The surface covered by the nanobody was a largely nonpolar stretch of loops and helices, with a little adjoining strand, on a bacterial bifunctional deaminase-reductase C-terminal domain-containing protein.

Target sequence: MRKLVYYVATTIDGFIAGADGADPSGTVFELEGDHMPAMIAEYPETVPTHVRAAMGIEATNRHFDTVLMGRASYQPGLDLGVASPYAHLRQYVFSTTITESPDPGVEIVAGDPIEKVRELKKEDGKDIWLCGGGKLAAAVQPEVDELRIKLNPVAIGSGIPLFDGEFVPQRFRLTSTRAFESGMIFLTYVRR

Starting nanobody: QLQLVESGGGLVQAGGSLRLSCTASGFTVKMGWFRQGPGKEREFVASINLILRKTNYADSVKGRFTISRDNAKNTLYLQMNSLKSEDTAVYYCAAVKLRWVGSPDFLSLDIYWGKGTRVTVSS

The predicted pose of the binder on its target:
Amino acid sequence: MRKLVYYVATTIDGFIAGADGADPSGTVFELEGDHMPAMIAEYPETVPTHVRAAMGIEATNRHFDTVLMGRASYQPGLDLGVASPYAHLRQYVFSTTITESPDPGVEIVAGDPIEKVRELKKEDGKDIWLCGGGKLAAAVQPEVDELRIKLNPVAIGSGIPLFDGEFVPQRFRLTSTRAFESGMIFLTYVRR
Amino acid sequence: QLQLVESGGGLVQAGGSLRLSCTASGFTVKMGWFRQGPGKEREFVASINLILRKTNYADSVKGRFTISRDNAKNTLYLQMNSLKSEDTAVYYCAAVKLRWVGSPDFLSLDIYWGKGTRVTVSS
């Protein structure tokens, strides 16, 4: 079966983003450093389609063929006029407030996120990228098979947590670490 | 604060040369020069992709203009040789920078423009 993989950057203190509007310039996570070329080479499919063109990236998908986005993960691109940010992937946006898809390449899912994930896991293909945010991650947490965490050397004190939901302990086993000179650590955890 | 500072413009006789420069701070993936002549729309002149290390030129300037970058000084250059009256324009530096937007997994582009430097080619 295909895996649901939460591939995301976090701060040392467990946040994936600042609160709404807190970091409009995107300064929390570092773009410069030896980690960026390495992550782009390994996960080229996680670079938005228009950015791939600007960077000259032509690599095929390596890990994922499908991306799941909550409204919070989808909205920043939409606000910039990017309605199909990952056109090289199957794109699902989980929302009860968006009634019509802004782009034919993006499917809006208004129903139960867990049910949808279970349907997708039965299909053949590459793994499923859970892009975020924290609320969608919490809603589908029983179905998350792996965490692939880009742990950044920054703490912000408050923000959107990795799982933004009810108190539910989840147990994972560490299977890989890679530290970069930039201070970013890439961690792979599999569900126990 | 201002991120792109152009210099090197001026008055030159046809057949002469000028070298434009543009300093930029921050992480850039692509830089280039555009120009706008009197009564014309802004047009592409030259660019350099800093990731792929590849240059591109408009046909009208191929063989006469050379774009280059000094990475240590974060400075983009446009060497303009064999200037013609048709090269008279305001020349703008542009830079494409990456940034994270909202979620750290959504990567976007910003395009920054300089204020321009005037080049006048007299006969």

All structures were predicted, and every binding verdict was computed from them rather than measured. Residues were numbered sequentially along each chain, without an antibody scheme. Each variant was built from, and compared with, the best design so far, called the working design.

Due to F27L, L52W and L107V, the predicted interaction was undermined. In the starting binder, Phe27 had rested against target Glu32, Leu52 against Gly56, and Leu107 against Pro48 and Val51. The variant could not be placed reliably, so its contacts offered no explanation, and the starting design stayed.

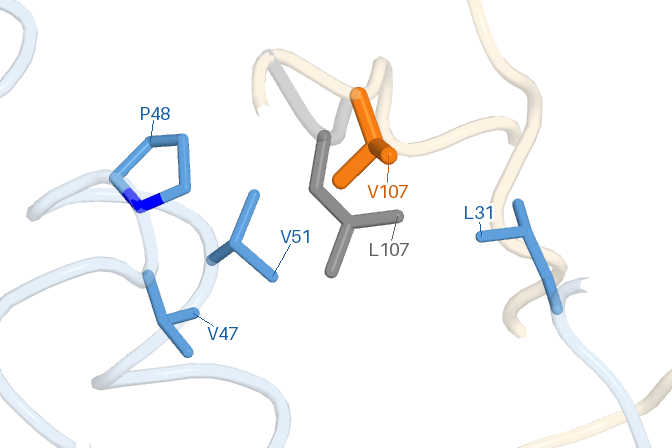
L107V beside target Leu31, Pro48 and Val51, with the old side chain gray, the new one orange and target residues blue. In every panel, a dashed line is a polar contact in that particular model; the text follows the consensus of the predictions, so the two can differ.

T28I, S103N and S108D were scored together, and the verdict was a predicted gain. Binder Asp108 hydrogen-bonded to target His50, which serine had only grazed, and Asn103 reached target Ala17. Position 28 made no steady contact either way. The longer polar side chains may have outweighed the loss of a salt bridge from binder Asp105 to target Lys150. All three substitutions were carried forward.

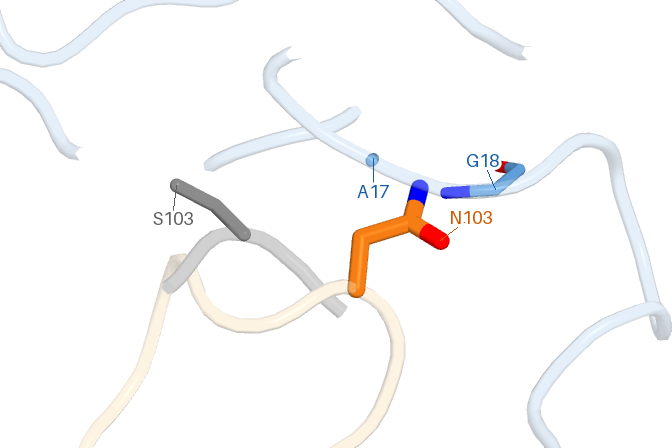
S103N beside target Ala17 and Gly18.

Following N49F, G102Y and L107G, the binder was expected to hold about as tightly as the working design. The pose shifted, with binder Phe49 covering target Ala54 through Gly56 and Tyr102 meeting target Ala9, Phe29 and Leu31. Position 107 traded packing against target Pro48 for a backbone hydrogen bond to His50. Hydrogen bonds from binder Gly26 and Trp100 disappeared, perhaps cancelling the gains, and the variant was set aside.

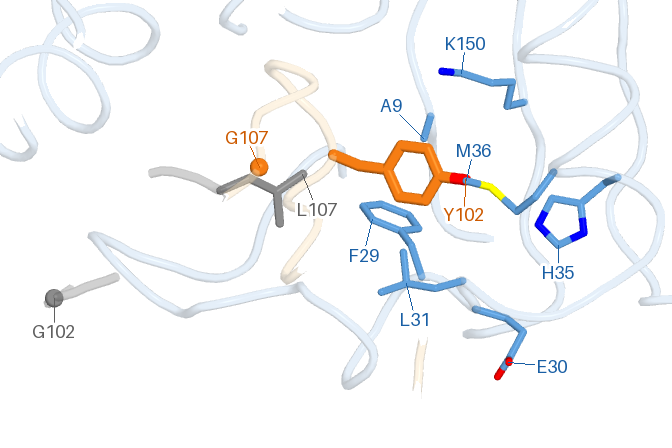
G102Y and L107G near target Ala9, Phe29 and Leu31, with the old binder laid onto the new pose.

The entry for N49S, V101I and F106R listed the predicted effect as unfavorable. Binder Phe106 had nestled among target Pro48, His50, Gly77, Val82 and Pro85. Arginine kept only Pro85 of these, adding Tyr86 and a hydrogen bond to the Ser73 backbone. Binder Ile101 lost target Pro76, while Ser49 bonded to the target Met55 backbone. A charge in a mostly nonpolar pocket was a plausible cause, though not isolated.

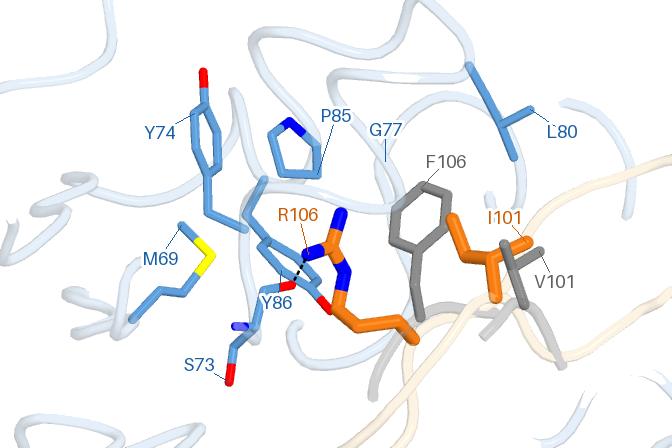
F106R and V101I among target Ser73, Leu80, Pro85 and Tyr86.

With K54R, the modelled interaction was undisturbed. Neither lysine nor arginine made steady contact with the target, consistent with a neutral exchange of positive side chains. Lysine stayed.

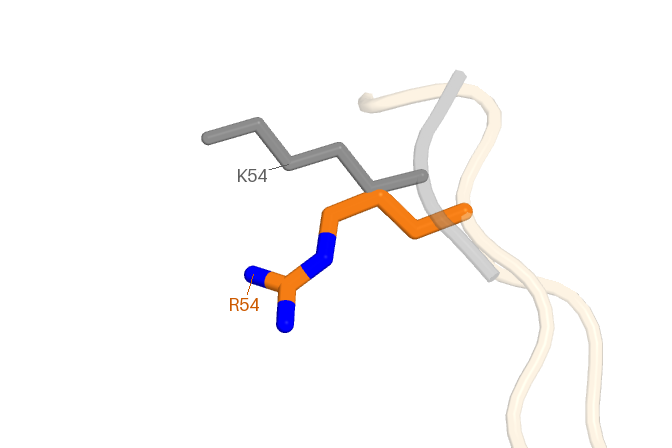
K54R, with no target residue close enough to be drawn.

I51F, L98K and G102Q were scored, and the verdict was a large predicted loss. Binder Ile51 had leaned on target Met55, Leu98 had skimmed target Leu31, Val51 and Met55, and Gly102 had lain near target Asp23 and Gly26. Extra bulk or a charge beside nonpolar residues could have been responsible, but no dependable pose emerged to show it.

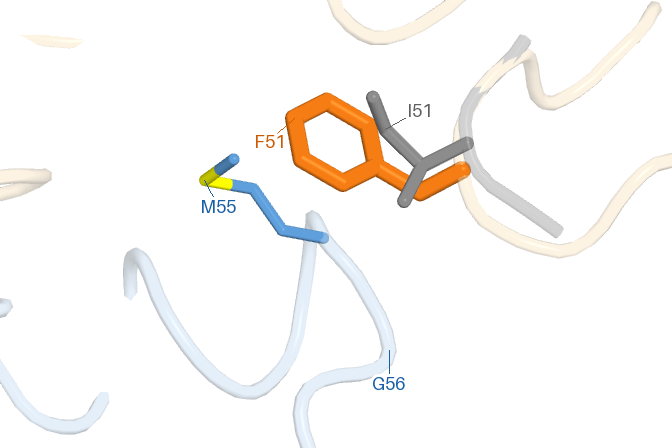
I51F near target Met55 and Gly56, with the variant laid onto the earlier design's pose.

Following W100T, the binder was predicted to bind about as tightly as before. Binder Trp100 had lain against target Phe29 and Leu31 and hydrogen-bonded to the Phe29 backbone. Threonine kept Leu31 and bonded to the target Gly26 backbone instead, suggesting that a smaller hydrogen-bonding side chain could serve. The working design retained tryptophan.

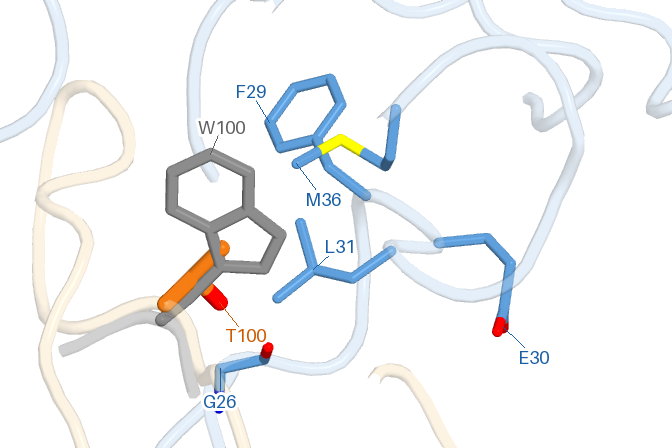
W100T beside target Gly26, Phe29 and Leu31.

For N49M, D108H and L109Y, the computed effect was entered as favorable. Binder His108 preserved the hydrogen bond to target His50 and added packing against His50 and Leu80. Binder Tyr109 spread over target His50, Val51 and Ala54, where leucine had held only Val51, and Met49 reached target Gly56. The rings plausibly covered this helical surface better, though credit belonged to the set, which was adopted whole.

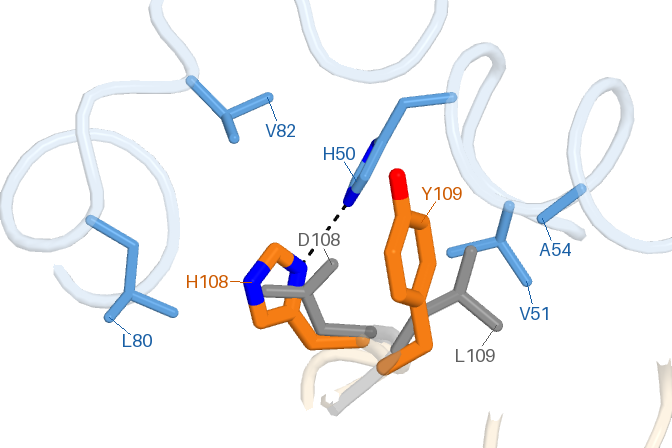
D108H and L109Y beside target His50, Val51, Ala54 and Leu80.

Due to V29I, N103S and P104S, the predicted interaction was reinforced. Binder Ile29 touched target Ala54 as well as Met55. Binder Ser103 kept the hydrogen bond to the target Gly18 backbone and added a backbone pairing with Asp23. Ser104 made only light contact, but neighboring Asp105 bonded to the target Ala9 backbone. Removing proline may have let the binder loop settle differently. This became the working design.

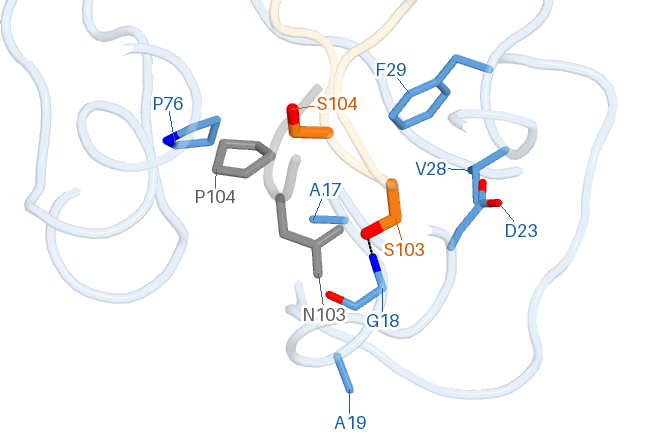
N103S and P104S near target Ala17, Gly18 and Asp23, with the old binder laid onto the new pose.

V101K, S104F and Y109H were scored, and the verdict was a large predicted loss. Binder Phe104 gained broad contact, including target Ile16 and Phe29. However, Lys101 lost target Pro76, His109 lost target Val51, and Ser103 no longer bonded to target Gly18. Placing a charge against target Leu80 may have been costly, and the added packing did not rescue the variant.

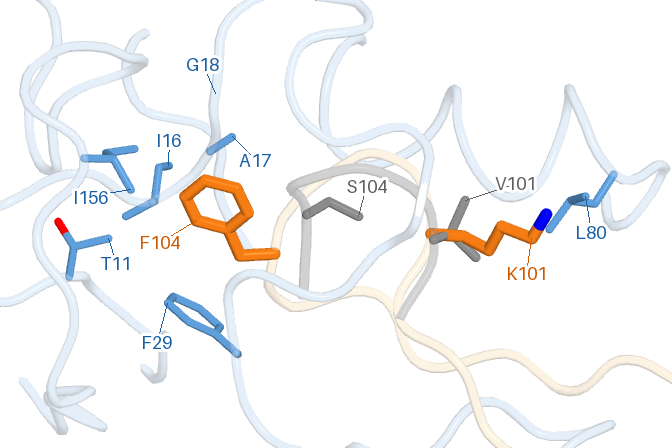
S104F and V101K among target Ile16, Ala17, Phe29 and Leu80.

Following F106Y, predicted binding was about as tight as in the working design. Both rings contacted target Pro48, Pro76, Gly77 and Pro85. The pocket apparently accepted the hydroxyl without rewarding it, and phenylalanine stayed.

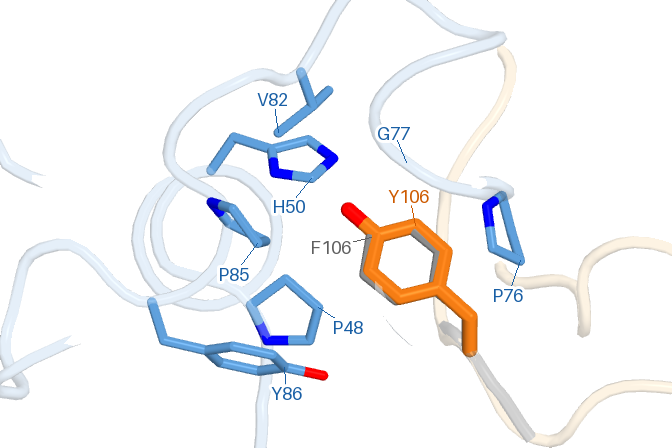
F106Y among target Pro48, Pro76, Gly77 and Pro85.

The entry for I29V, W100P and F106Y gave the predicted effect as unfavorable. Binder Pro100, which cannot donate a hydrogen bond, lost the bond to target Phe29 and kept only Leu31. Val29 lost target Ala54, and binder Leu107 left target Met36, Pro48 and Val51. Since F106Y alone had been neutral, the other two substitutions were likelier causes.

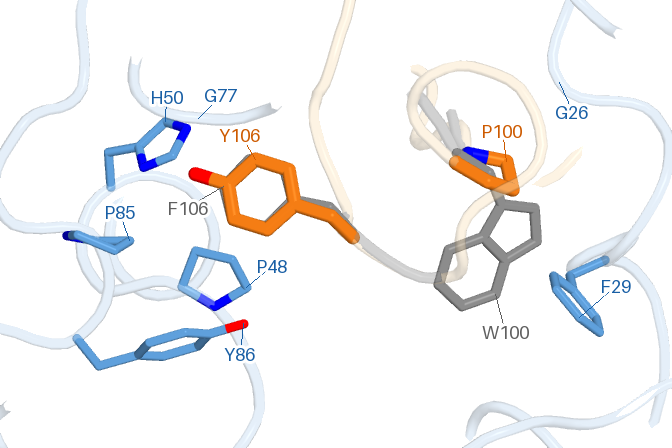
F106Y and W100P near target Phe29, Pro48, Gly77 and Pro85.

Due to L52T, W100Y and Y109L, the modelled interaction was weakened. Binder Thr52 gave up target Gly56. Tyr100 still touched target Phe29 and Leu31 but lacked the backbone hydrogen bond and the Met36 contact, while Leu109 kept tyrosine's partners. The missing bond fitted the threonine and proline results at position 100, though the accompanying substitutions left the cause open.

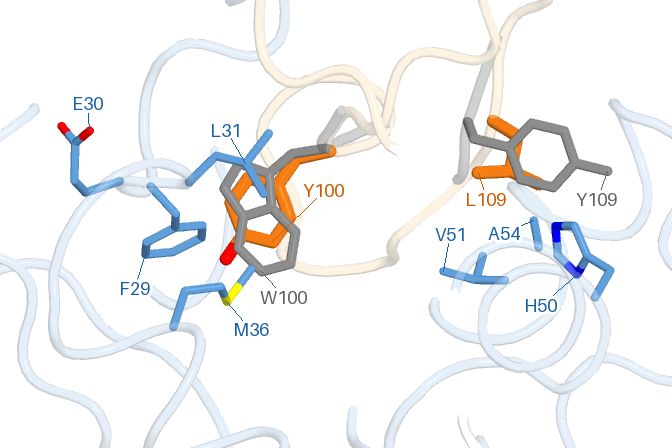
W100Y and Y109L near target Phe29, Leu31, His50 and Val51.

M49N was scored alone, and the verdict was a predicted gain. Methionine had rested against target Gly56, whereas the restored asparagine hydrogen-bonded to the Met55 backbone. Binder Lys30 also gained a bond to the target Ala54 backbone. An amide seemed to suit this helix end, so the earlier set containing N49M may have succeeded despite it. Asparagine was carried forward.

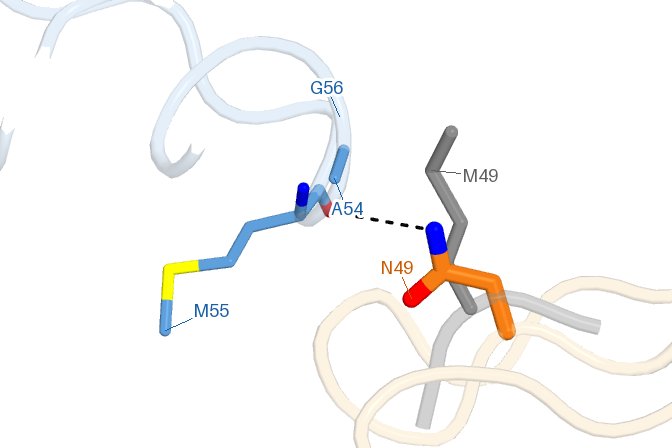
M49N beside target Ala54, Met55 and Gly56.

Following F27M, D105Y and F106Y, the binder was expected to bind less tightly. Binder Met27 kept target Leu31 but lost Glu32 and Met36. Tyr105 abandoned the hydrogen bond to target Ala9 for a patch including Ile16, Ser73 and Pro76, and binder Ser103 lost its pairing with target Asp23. A new bond from Tyr106 to target His50 apparently did not compensate.

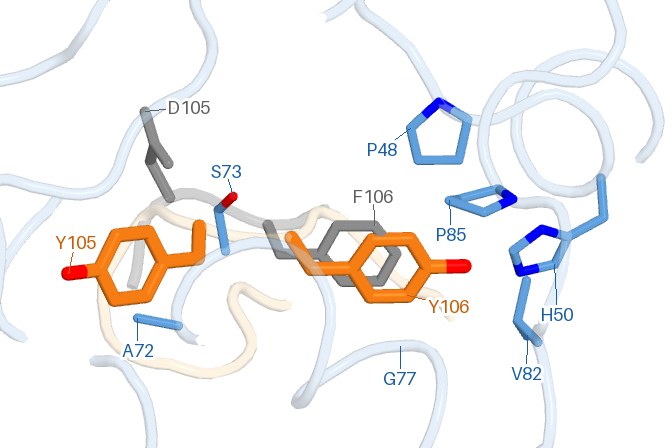
F106Y and D105Y among target Pro48, His50, Ala72 and Ser73.

For G26T, the computed effect was entered as unfavorable. Both residues only brushed target Glu32, but neighboring binder Phe27 lost target Met36. Glycine may have permitted a backbone shape that positioned that ring, and it was retained.

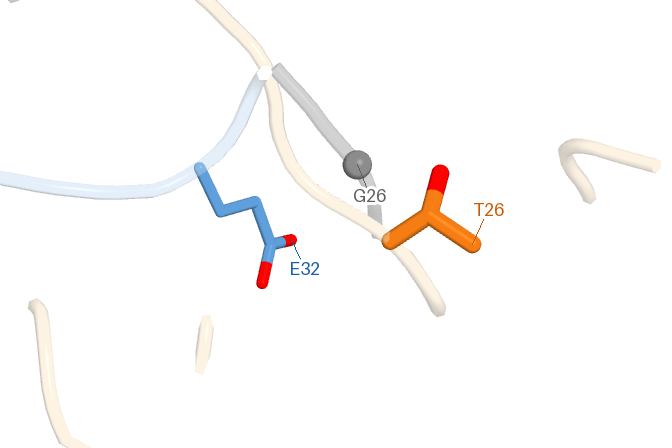
G26T beside target Glu32.

Due to N49D, V101W and Y109E, the predicted interaction was severely undermined. Binder Asn49 had bonded to target Met55, Val101 had fitted against target Pro76 and Leu80, and Tyr109 had covered target His50, Val51 and Ala54. No reliable pose was found, so crowding by tryptophan and poorly placed negative charges remained guesses.

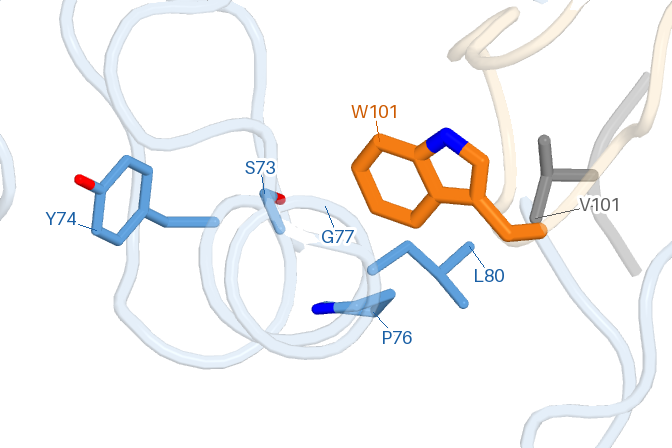
V101W near target Ser73, Pro76, Gly77 and Leu80.

G102A was scored, and the predicted verdict was neutral. Glycine had loosely approached the target loop from Asp23 to Thr27, while alanine formed a backbone pairing with target Gly26. The contacts did not explain why this brought no benefit, and glycine stayed.

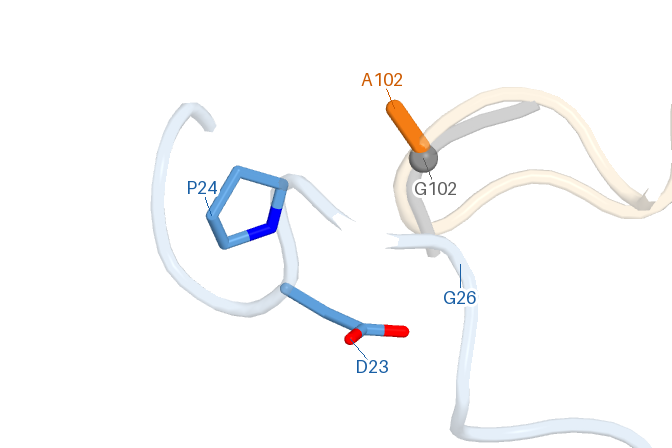
G102A beside target Asp23, Pro24 and Gly26.

The best design overall was the one produced by M49N: QLQLVESGGGLVQAGGSLRLSCTASGFIIKMGWFRQGPGKEREFVASINLILRKTNYADSVKGRFTISRDNAKNTLYLQMNSLKSEDTAVYYCAAVKLRWVGSSDFLHYDIYWGKGTRVTVSS

It differed from the start by T28I, V29I, P104S, S108H and L109Y, positions 49 and 103 having reverted. It ranked far above the start in predicted binding, with moderate confidence in its modelled interface.

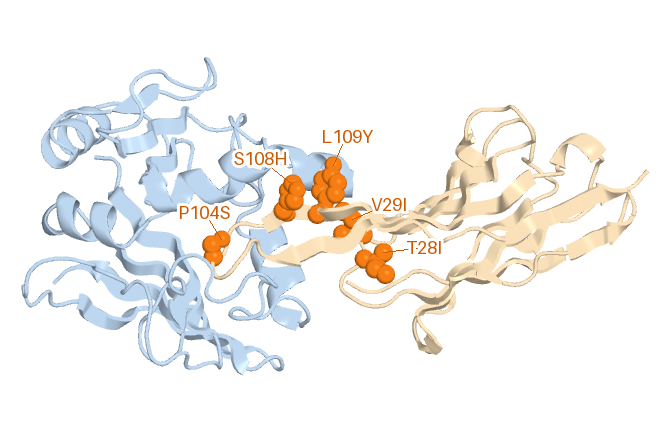
The whole final complex, with the target pale blue, the binder pale orange and side chains that differ from the start as orange spheres.

The predictions favored a binder whose long loop laid nonpolar side chains across the target: Val101 against target Pro76 and Leu80, phenylalanine or tyrosine at 106 between target Pro48 and Pro85, and Leu107 against target Pro48 and Val51. Rings at binder 108 and 109, introduced together, covered the helix bearing target His50. Binder Phe27 and Trp100 covered target Leu31 and Met36, while Ile29 and Leu52 met the target stretch from Ala54 to Gly56.

They also favored hydrogen bonds to the target backbone, from binder Asn49, Ser103, Asp105 and position 100, where threonine had matched tryptophan in an earlier design. Glycine was preferred to threonine at binder 26. Variants with new charges at binder 98, 101, 106 or 109, or large rings at 101, 104 or 105, fared worse in the predictions, although each carried other substitutions that could have shared the blame.